Antibody replacements against a pilus assembly protein

The target, a pilus assembly protein from Microbacterium paludicola: MFFLVVLTILQAAVYLHGYNLAQAAAAVAVEETRLYDGGTGDGYAAASSTAAKSGGMLNNISVNVSRSATQVSATVTGDVPLLVPGMNLTVTGTASGPVERWVD

The starting antibody Fv: VH: QVQLVESGPALVKPTQTLTLTCSFSGFSLSTSRFAASWIRQPPGKALEWLALIFVHGVESYSSSLKTRLTISKDTSKSQVVLTMTNMDPVDTATYYCARRFNGGGGSDGGFDLWGRGTLVTVSS VL: QPVLTQPPSASGTPGQRVTISCSGSSSDFGKYDVSWYQQVPGTAPKLLIYGNDKRPSGVPDRFSGSKSATSASLAISGLQSEDEADYYCAAAYGGRGYYYVFGGGTKLTVL

This is the structural model for those sequences.
Amino acid sequence: MFFLVVLTILQAAVYLHGYNLAQAAAAVAVEETRLYDGGTGDGYAAASSTAAKSGGMLNNISVNVSRSATQVSATVTGDVPLLVPGMNLTVTGTASGPVERWVD
Amino acid sequence: QVQLVESGPALVKPTQTLTLTCSFSGFSLSTSRFAASWIRQPPGKALEWLALIFVHGVESYSSSLKTRLTISKDTSKSQVVLTMTNMDPVDTATYYCARRFNGGGGSDGGFDLWGRGTLVTVSS
Amino acid sequence: QPVLTQPPSASGTPGQRVTISCSGSSSDFGKYDVSWYQQVPGTAPKLLIYGNDKRPSGVPDRFSGSKSATSASLAISGLQSEDEADYYCAAAYGGRGYYYVFGGGTKLTVL
């Protein structure tokens, strides 16, 4: 009973940390790609670098960045370690935002 | 003054590993706006993209060749290195080093700077 | 992997306008930028068009590009004998990873 509760709390903390990392990576991809002088390759590189932080906390990282004339979107997925052997949990970070315009 | 120069062996035997070096001058791969790429062209055939490396060290490879390719950079030497394993006569081509830039205006650019290429012959 | 299809050849006479097409095989082709390259035989390729329709400095304005959801086009107006070369399209895909694909090339002959 006691050990299962502790493992559950630790697993929740690991999941939240992985989710925050994936979400941060998606946000960075959008910020780089939405810039007036940014492109999807720049967003991909920034998100890939960000998602790899924390000593490889996330495994099997997948980064998708797209840009239309008005919108940028990004999706970052990765697996966090399970404290219970035999499975991995997948986290997904998403972000979107408008393409930056230089007006006035 | 801005240039890319490819170097490596002109002749490789089948099954050997090819190592090509791209030396660049007049610009830095330490900015997030540039990346280095390798593209090849068999004699009389189309261009084929091989690999790309960003300033952050993020790598990307052609899906058909990814098991045979490794790209790396040495920023201190202004060099990018391509390694291709298990060479075959069909890999005979001119190998180009190229710079990718981001294009500005919300677009992906292209390869705005190319080396002169180096011919690599794989003979049986 | 997506494929970019170009006609193997095209021709025109001096002063004419010629277009070269580049068709994408994937349904998401319209999301990604196309670039165009000129290659005079025996030399390295040269960038003509990036971002579908933008010219780098030093490229004459008689070269122009356009893009639709399924295809891209390079147009050369005021055709000159020095335009005889091979032309390649390329697209930067970012939907799953990041990678480039080149078209098969088009040999332009100036008659």

The site spans the target's E32, the loop L35–G39, the helix from T40 to S49 and the strand around V63–R67. Antibody residues are marked HC (heavy chain) or LC (light chain) and numbered sequentially along each chain; unmarked residues are the target's. Every structure and outcome here is computed, with nothing measured in a lab.

1. Does HC S32R make the starting antibody a weaker binder? No, it is predicted to be stronger. This CDR-H1 serine only grazes D42, whereas arginine forms salt bridges with E32 and D37. Matching these acids probably outweighs HC N102's lost hydrogen bond to the D37 backbone. The design becomes the running best.

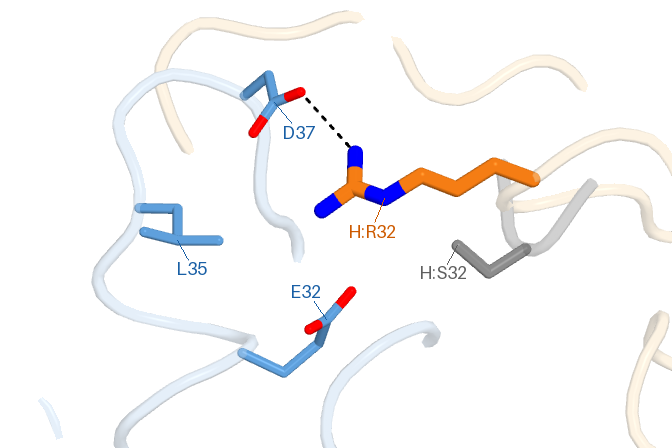
HC S32R near E32, L35 and D37, with the old side chain gray, the new one orange and target residues blue. Only one of the repeated predictions is pictured each time, with dashes for its possible hydrogen bonds; the description keeps to bonds found in a majority of the models.

2. What do HC H56N and HC G104P do to affinity? They raise it in the prediction, and both carry forward. In CDR-H2, asparagine keeps histidine's packing on A45 and adds a hydrogen bond to its backbone. Proline only brushes Y36 but may stiffen CDR-H3, where HC G105 gains a bond to R67. Either replacement could be responsible.

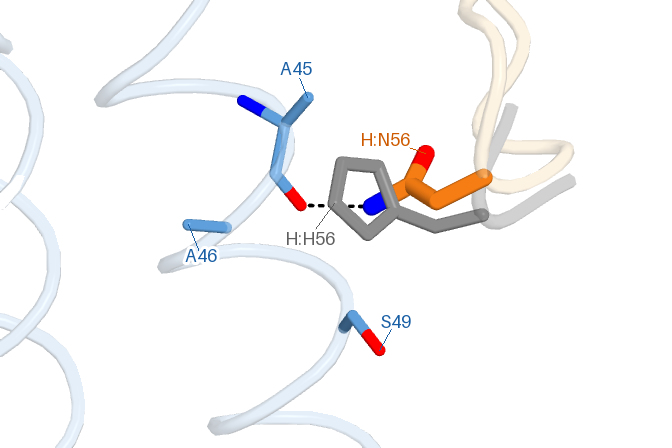
HC H56N beside A45, A46 and S49.

3. Do HC N56I and HC V58Y reduce affinity? Yes, predicted affinity falls. Isoleucine packs on A45 and A46 but cannot make asparagine's hydrogen bond. Tyrosine covers Y44, A45 and S48, losing valine's contact with S49. Despite new bonds elsewhere, HC F54 leaves Y44, suggesting that the pair fits the helix less well.

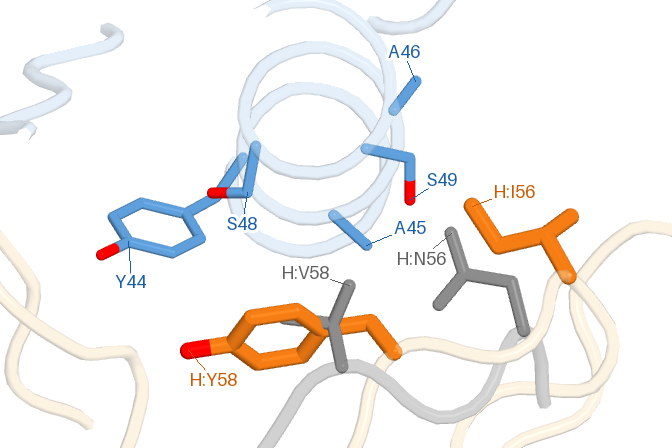
HC V58Y and HC N56I along Y44, A45, A46, S48 and S49.

4. How would binding shift with HC R33G, HC V58T and LC Y98L? It is predicted to weaken greatly, and no reliable bound arrangement emerges. The replacements remove an arginine bridging E32, D37 and D42, make a helix-packing valine polar, and take an aromatic ring from G41 and Y44. Their separate costs are unknown.

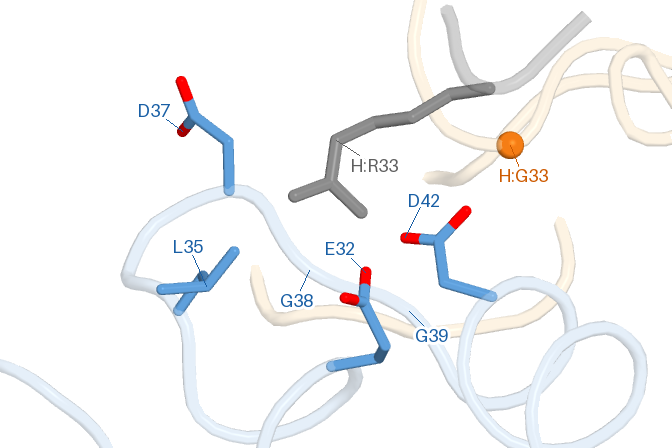
HC R33G near E32, D37 and D42.

5. Do HC D108R and LC G95I favour or disfavour binding? They strongly disfavour it in the model, leaving the complex uncertain. The CDR-H3 aspartate hydrogen-bonds to T40 and G41 at the helix's start, where exposed backbone NH groups generally suit a negative charge better than arginine. Isoleucine might also crowd a spot where glycine just reaches N64.

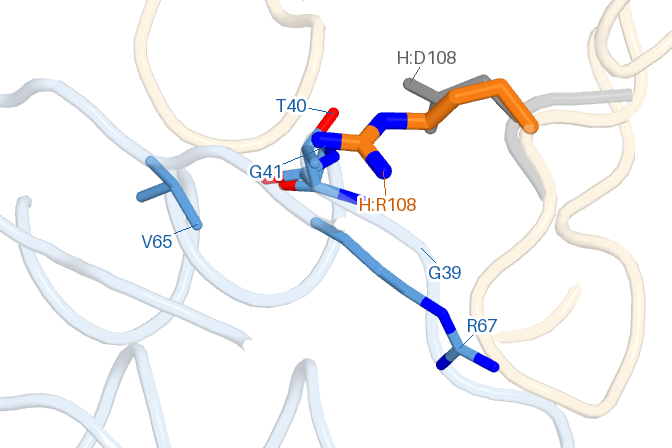
HC D108R, laid onto the earlier design's pose, near T40, G41 and R67.

6. Does a design with HC G106T, LC G94F and LC R96D bind more tightly than the running best? Yes, it is predicted to, and all three carry forward. In CDR-L3, phenylalanine packs on T40, Y44 and V63–V65, where glycine hardly reaches the strand; the new aspartate makes no lasting contact. Threonine gives up glycine's bonds to Y36 and R67, and HC S107 takes over bonding to T40 from HC D108. Filling the space between helix and strand is a plausible, though not isolated, cause.

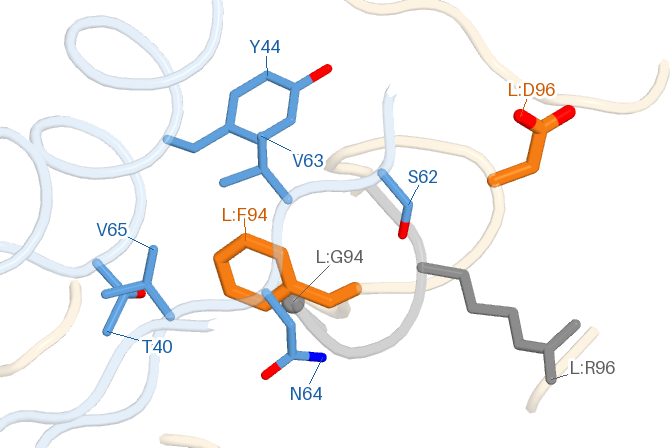
LC G94F and LC R96D near T40, Y44 and S62–V65.

7. Do HC F54I, HC G105S and LC F94Y make a weaker binder? Yes, weaker by prediction, and the antibody shifts position. Isoleucine touches D42 instead of G41, Y44 and A45; serine loses glycine's backbone bond to Y36; and tyrosine retains only Y44 and V63. Any of these losses could contribute.

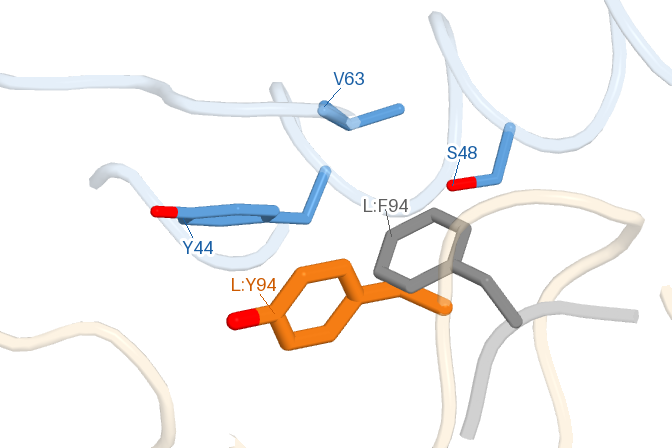
LC F94Y near Y44, S48 and V63, with the old binder laid onto the new pose.

8. What do HC R100E, HC T106I and LC G97I do to affinity? They lower predicted affinity sharply. Glutamate abolishes the CDR-H3 arginine's salt bridge with D42, while both isoleucines remain marginal contacts, like their predecessors. Reversing a charge near an acidic patch is the likeliest explanation, though it is not tested alone.

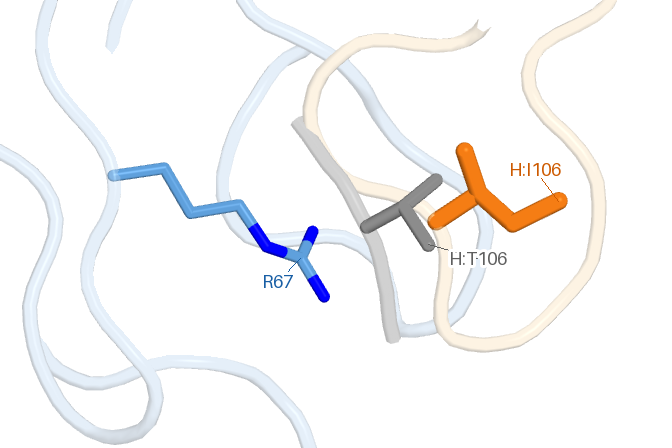
HC T106I near R67.

9. Do HC T31E and HC E59K reduce affinity? No, computed affinity holds about steady, and the running best stays. HC position 31 has no lasting contact before or after, and HC position 59 only skims Y44 with either charge. These changes seem too peripheral to matter.

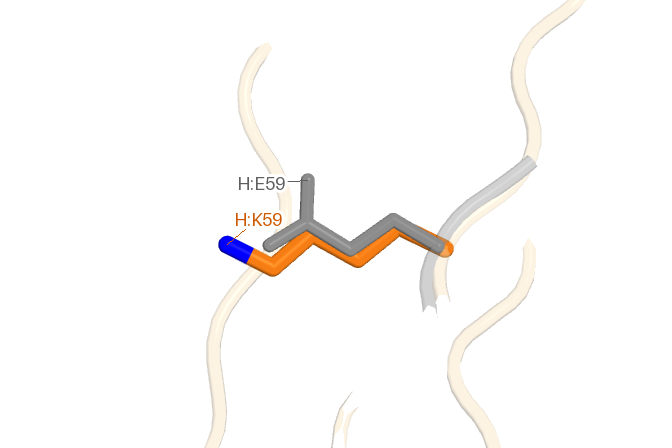
HC E59K, with no target residue close enough to draw.

10. How would binding shift with HC F54L, HC S107D and LC Y98S? It is expected to weaken greatly, with no dependable placement of the antibody. Both rings that pack on G41 and Y44 disappear at once. The serine whose backbone bonds to T40 also becomes an acid, which may be unwelcome near D42.

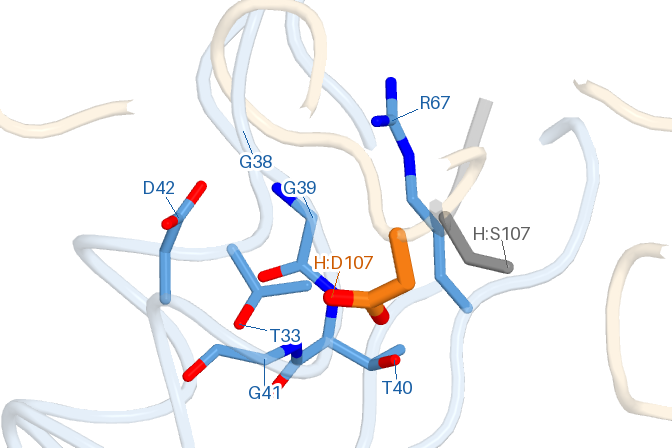
HC S107D, laid onto the earlier design's pose, near T40, G41, D42 and R67.

11. Does LC Y98N favour or disfavour binding? It strongly disfavours predicted binding. Tyrosine packs on G41 and Y44, whereas the small, polar asparagine holds no steady contact. HC R32 and HC R33 also lose their bridges to E32, so this single ring appears to help seat the whole antibody.

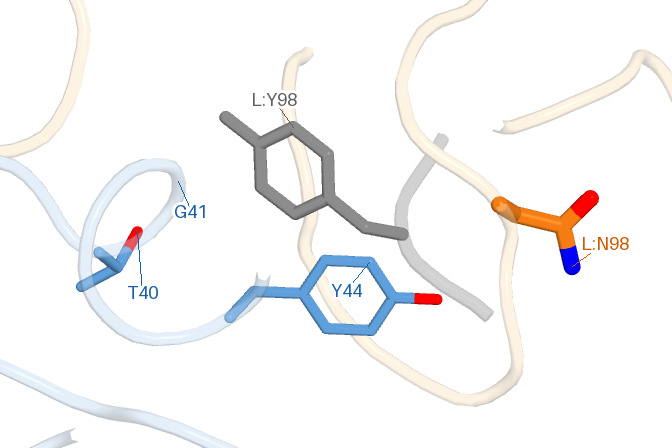
LC Y98N near T40, G41 and Y44.

12. Does a design with HC F54Y, HC S107N and LC Y98L bind more tightly than the running best? No, less tightly in the model. The new tyrosine keeps G41 and A45, and leucine keeps G41, but both lose Y44. Asparagine rests on R67 in place of serine's bonds to T40. Retaining hydrophobic bulk seems insufficient here.

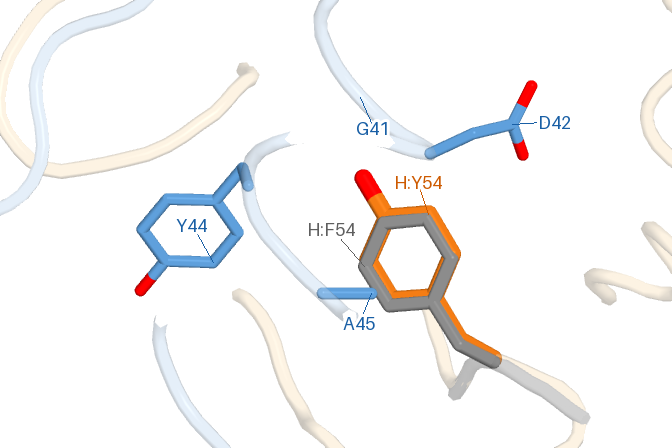
HC F54Y beside G41, D42, Y44 and A45.

13. Does HC R33E make a weaker binder? Yes, it is predicted to be weaker. Arginine bridges E32, D37 and D42 and hydrogen-bonds to the D37 backbone. Glutamate forfeits all this and sits close to D37, so attraction probably gives way to repulsion.

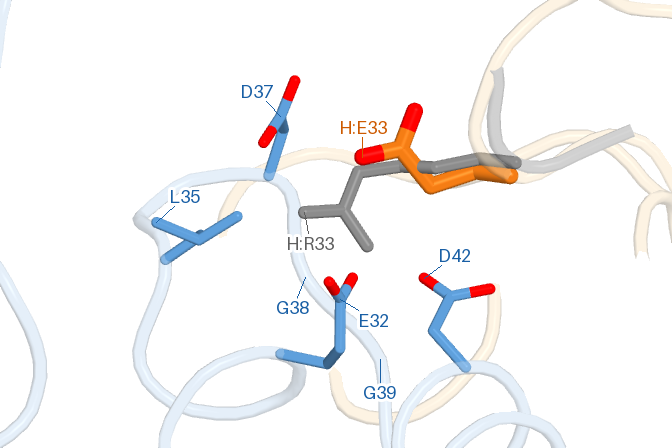
HC R33E near E32, D37 and D42.

14. What do HC R32K and HC F54I do to affinity? They lower it greatly in the prediction. Lysine keeps the positive charge but loses the bridge to E32, merely grazing L35. Isoleucine holds A45 but not G41 or Y44. Arginine's reach and phenylalanine's flat face may both matter.

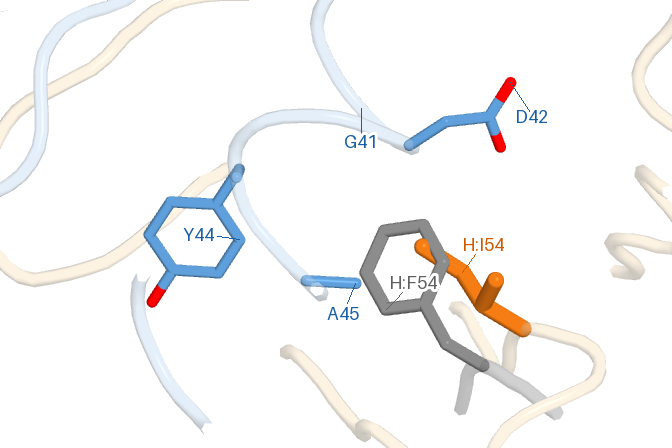
HC F54I beside G41, D42, Y44 and A45.

15. Does LC K31S reduce affinity? No, predicted affinity is about the same, and the replacement is not kept. Neither side chain at this CDR-L1 position engages the target steadily. HC N102 trades its bond to D42 for one to the G38 backbone, apparently an even exchange.

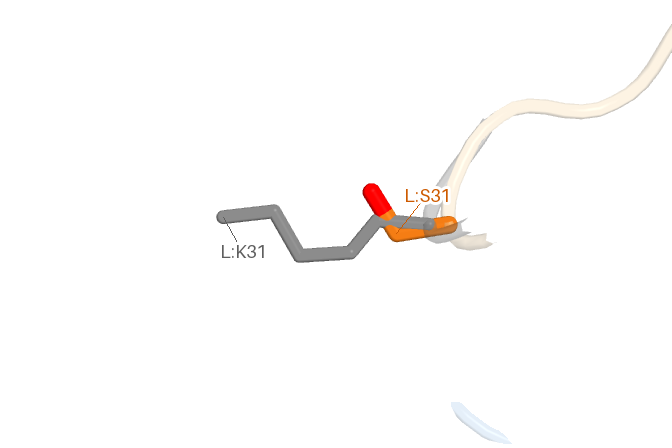
LC K31S, with no target residue close enough to draw.

16. How would binding shift with HC N102E and HC P104Q? It would weaken greatly, according to the model. Asparagine hydrogen-bonds to D42; glutamate gains packing and a bond to the G41 backbone but places like charges together. Glutamine packs on D37 instead of proline's Y36. Repulsion and a looser loop could each outweigh the added contacts.

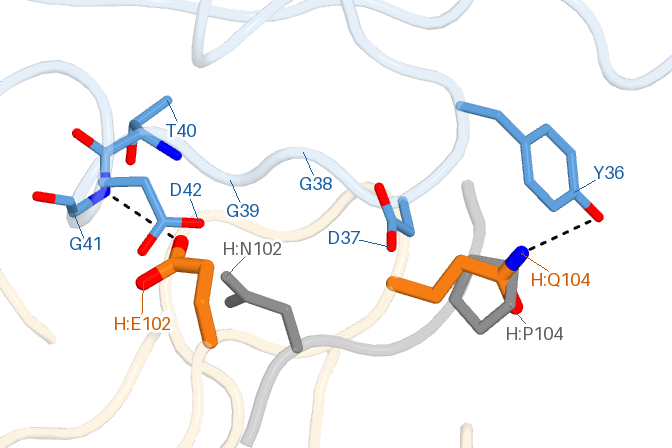
HC N102E and HC P104Q along Y36–D42.

17. Do HC T106L, LC F94M and LC G97I favour or disfavour binding? They disfavour it in the prediction. Methionine keeps most of phenylalanine's packing and adds a backbone bond to N64, but loses V63. Leucine and isoleucine lose their predecessors' faint contacts. The bridges from HC R33 to E32 and HC R100 to D42 also break, perhaps because the loops resettle.

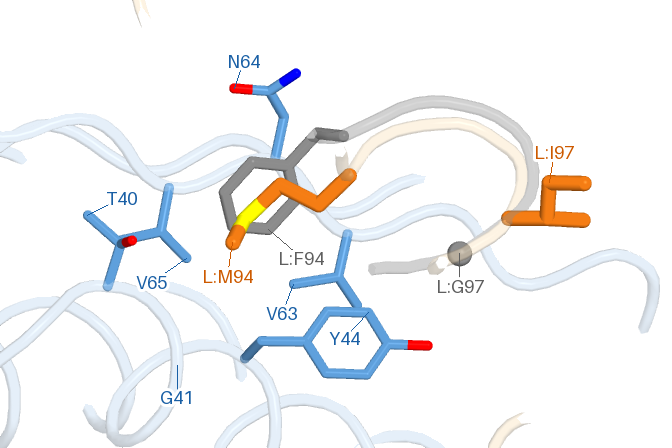
LC F94M and LC G97I near T40, Y44 and V63–V65.

The best overall is design 6, carrying HC S32R, H56N, G104P and G106T with LC G94F and R96D. It is predicted to bind far better than the starting antibody, with a confidently modelled interface.

Its sequence: VH: QVQLVESGPALVKPTQTLTLTCSFSGFSLSTRRFAASWIRQPPGKALEWLALIFVNGVESYSSSLKTRLTISKDTSKSQVVLTMTNMDPVDTATYYCARRFNGPGTSDGGFDLWGRGTLVTVSS VL: QPVLTQPPSASGTPGQRVTISCSGSSSDFGKYDVSWYQQVPGTAPKLLIYGNDKRPSGVPDRFSGSKSATSASLAISGLQSEDEADYYCAAAYFGDGYYYVFGGGTKLTVL

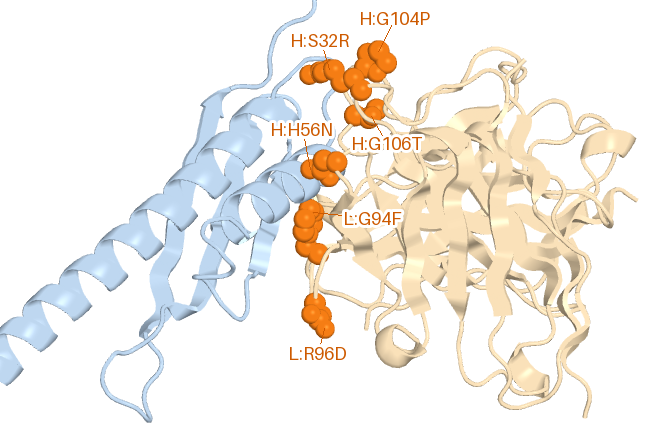
The final complex, with the target pale blue, the binder pale orange and side chains that differ from the start as orange spheres.

What does this target want from a binder? The predictions favour arginines at HC 32, 33 and 100 facing the acidic E32, D37 and D42, with neutral HC N102 bonding to D42. They favour aromatic rings around Y44: HC F54 and LC Y98 over G41, and LC F94 reaching the V63–V65 strand. Single replacements support HC R33 and LC Y98 directly and show the gain from HC R32; the other preferences are inferred from combined changes.

The favoured design also sets compact HC N56 and HC V58 against the helix, HC P104 and HC G105 against Y36, and the HC S107 backbone against T40. The predictions argue against acids facing the acidic patch, smaller substitutes for the rings and extra bulk in CDR-H2, while the peripheral changes tried at HC 31, HC 59 and LC 31 make little difference.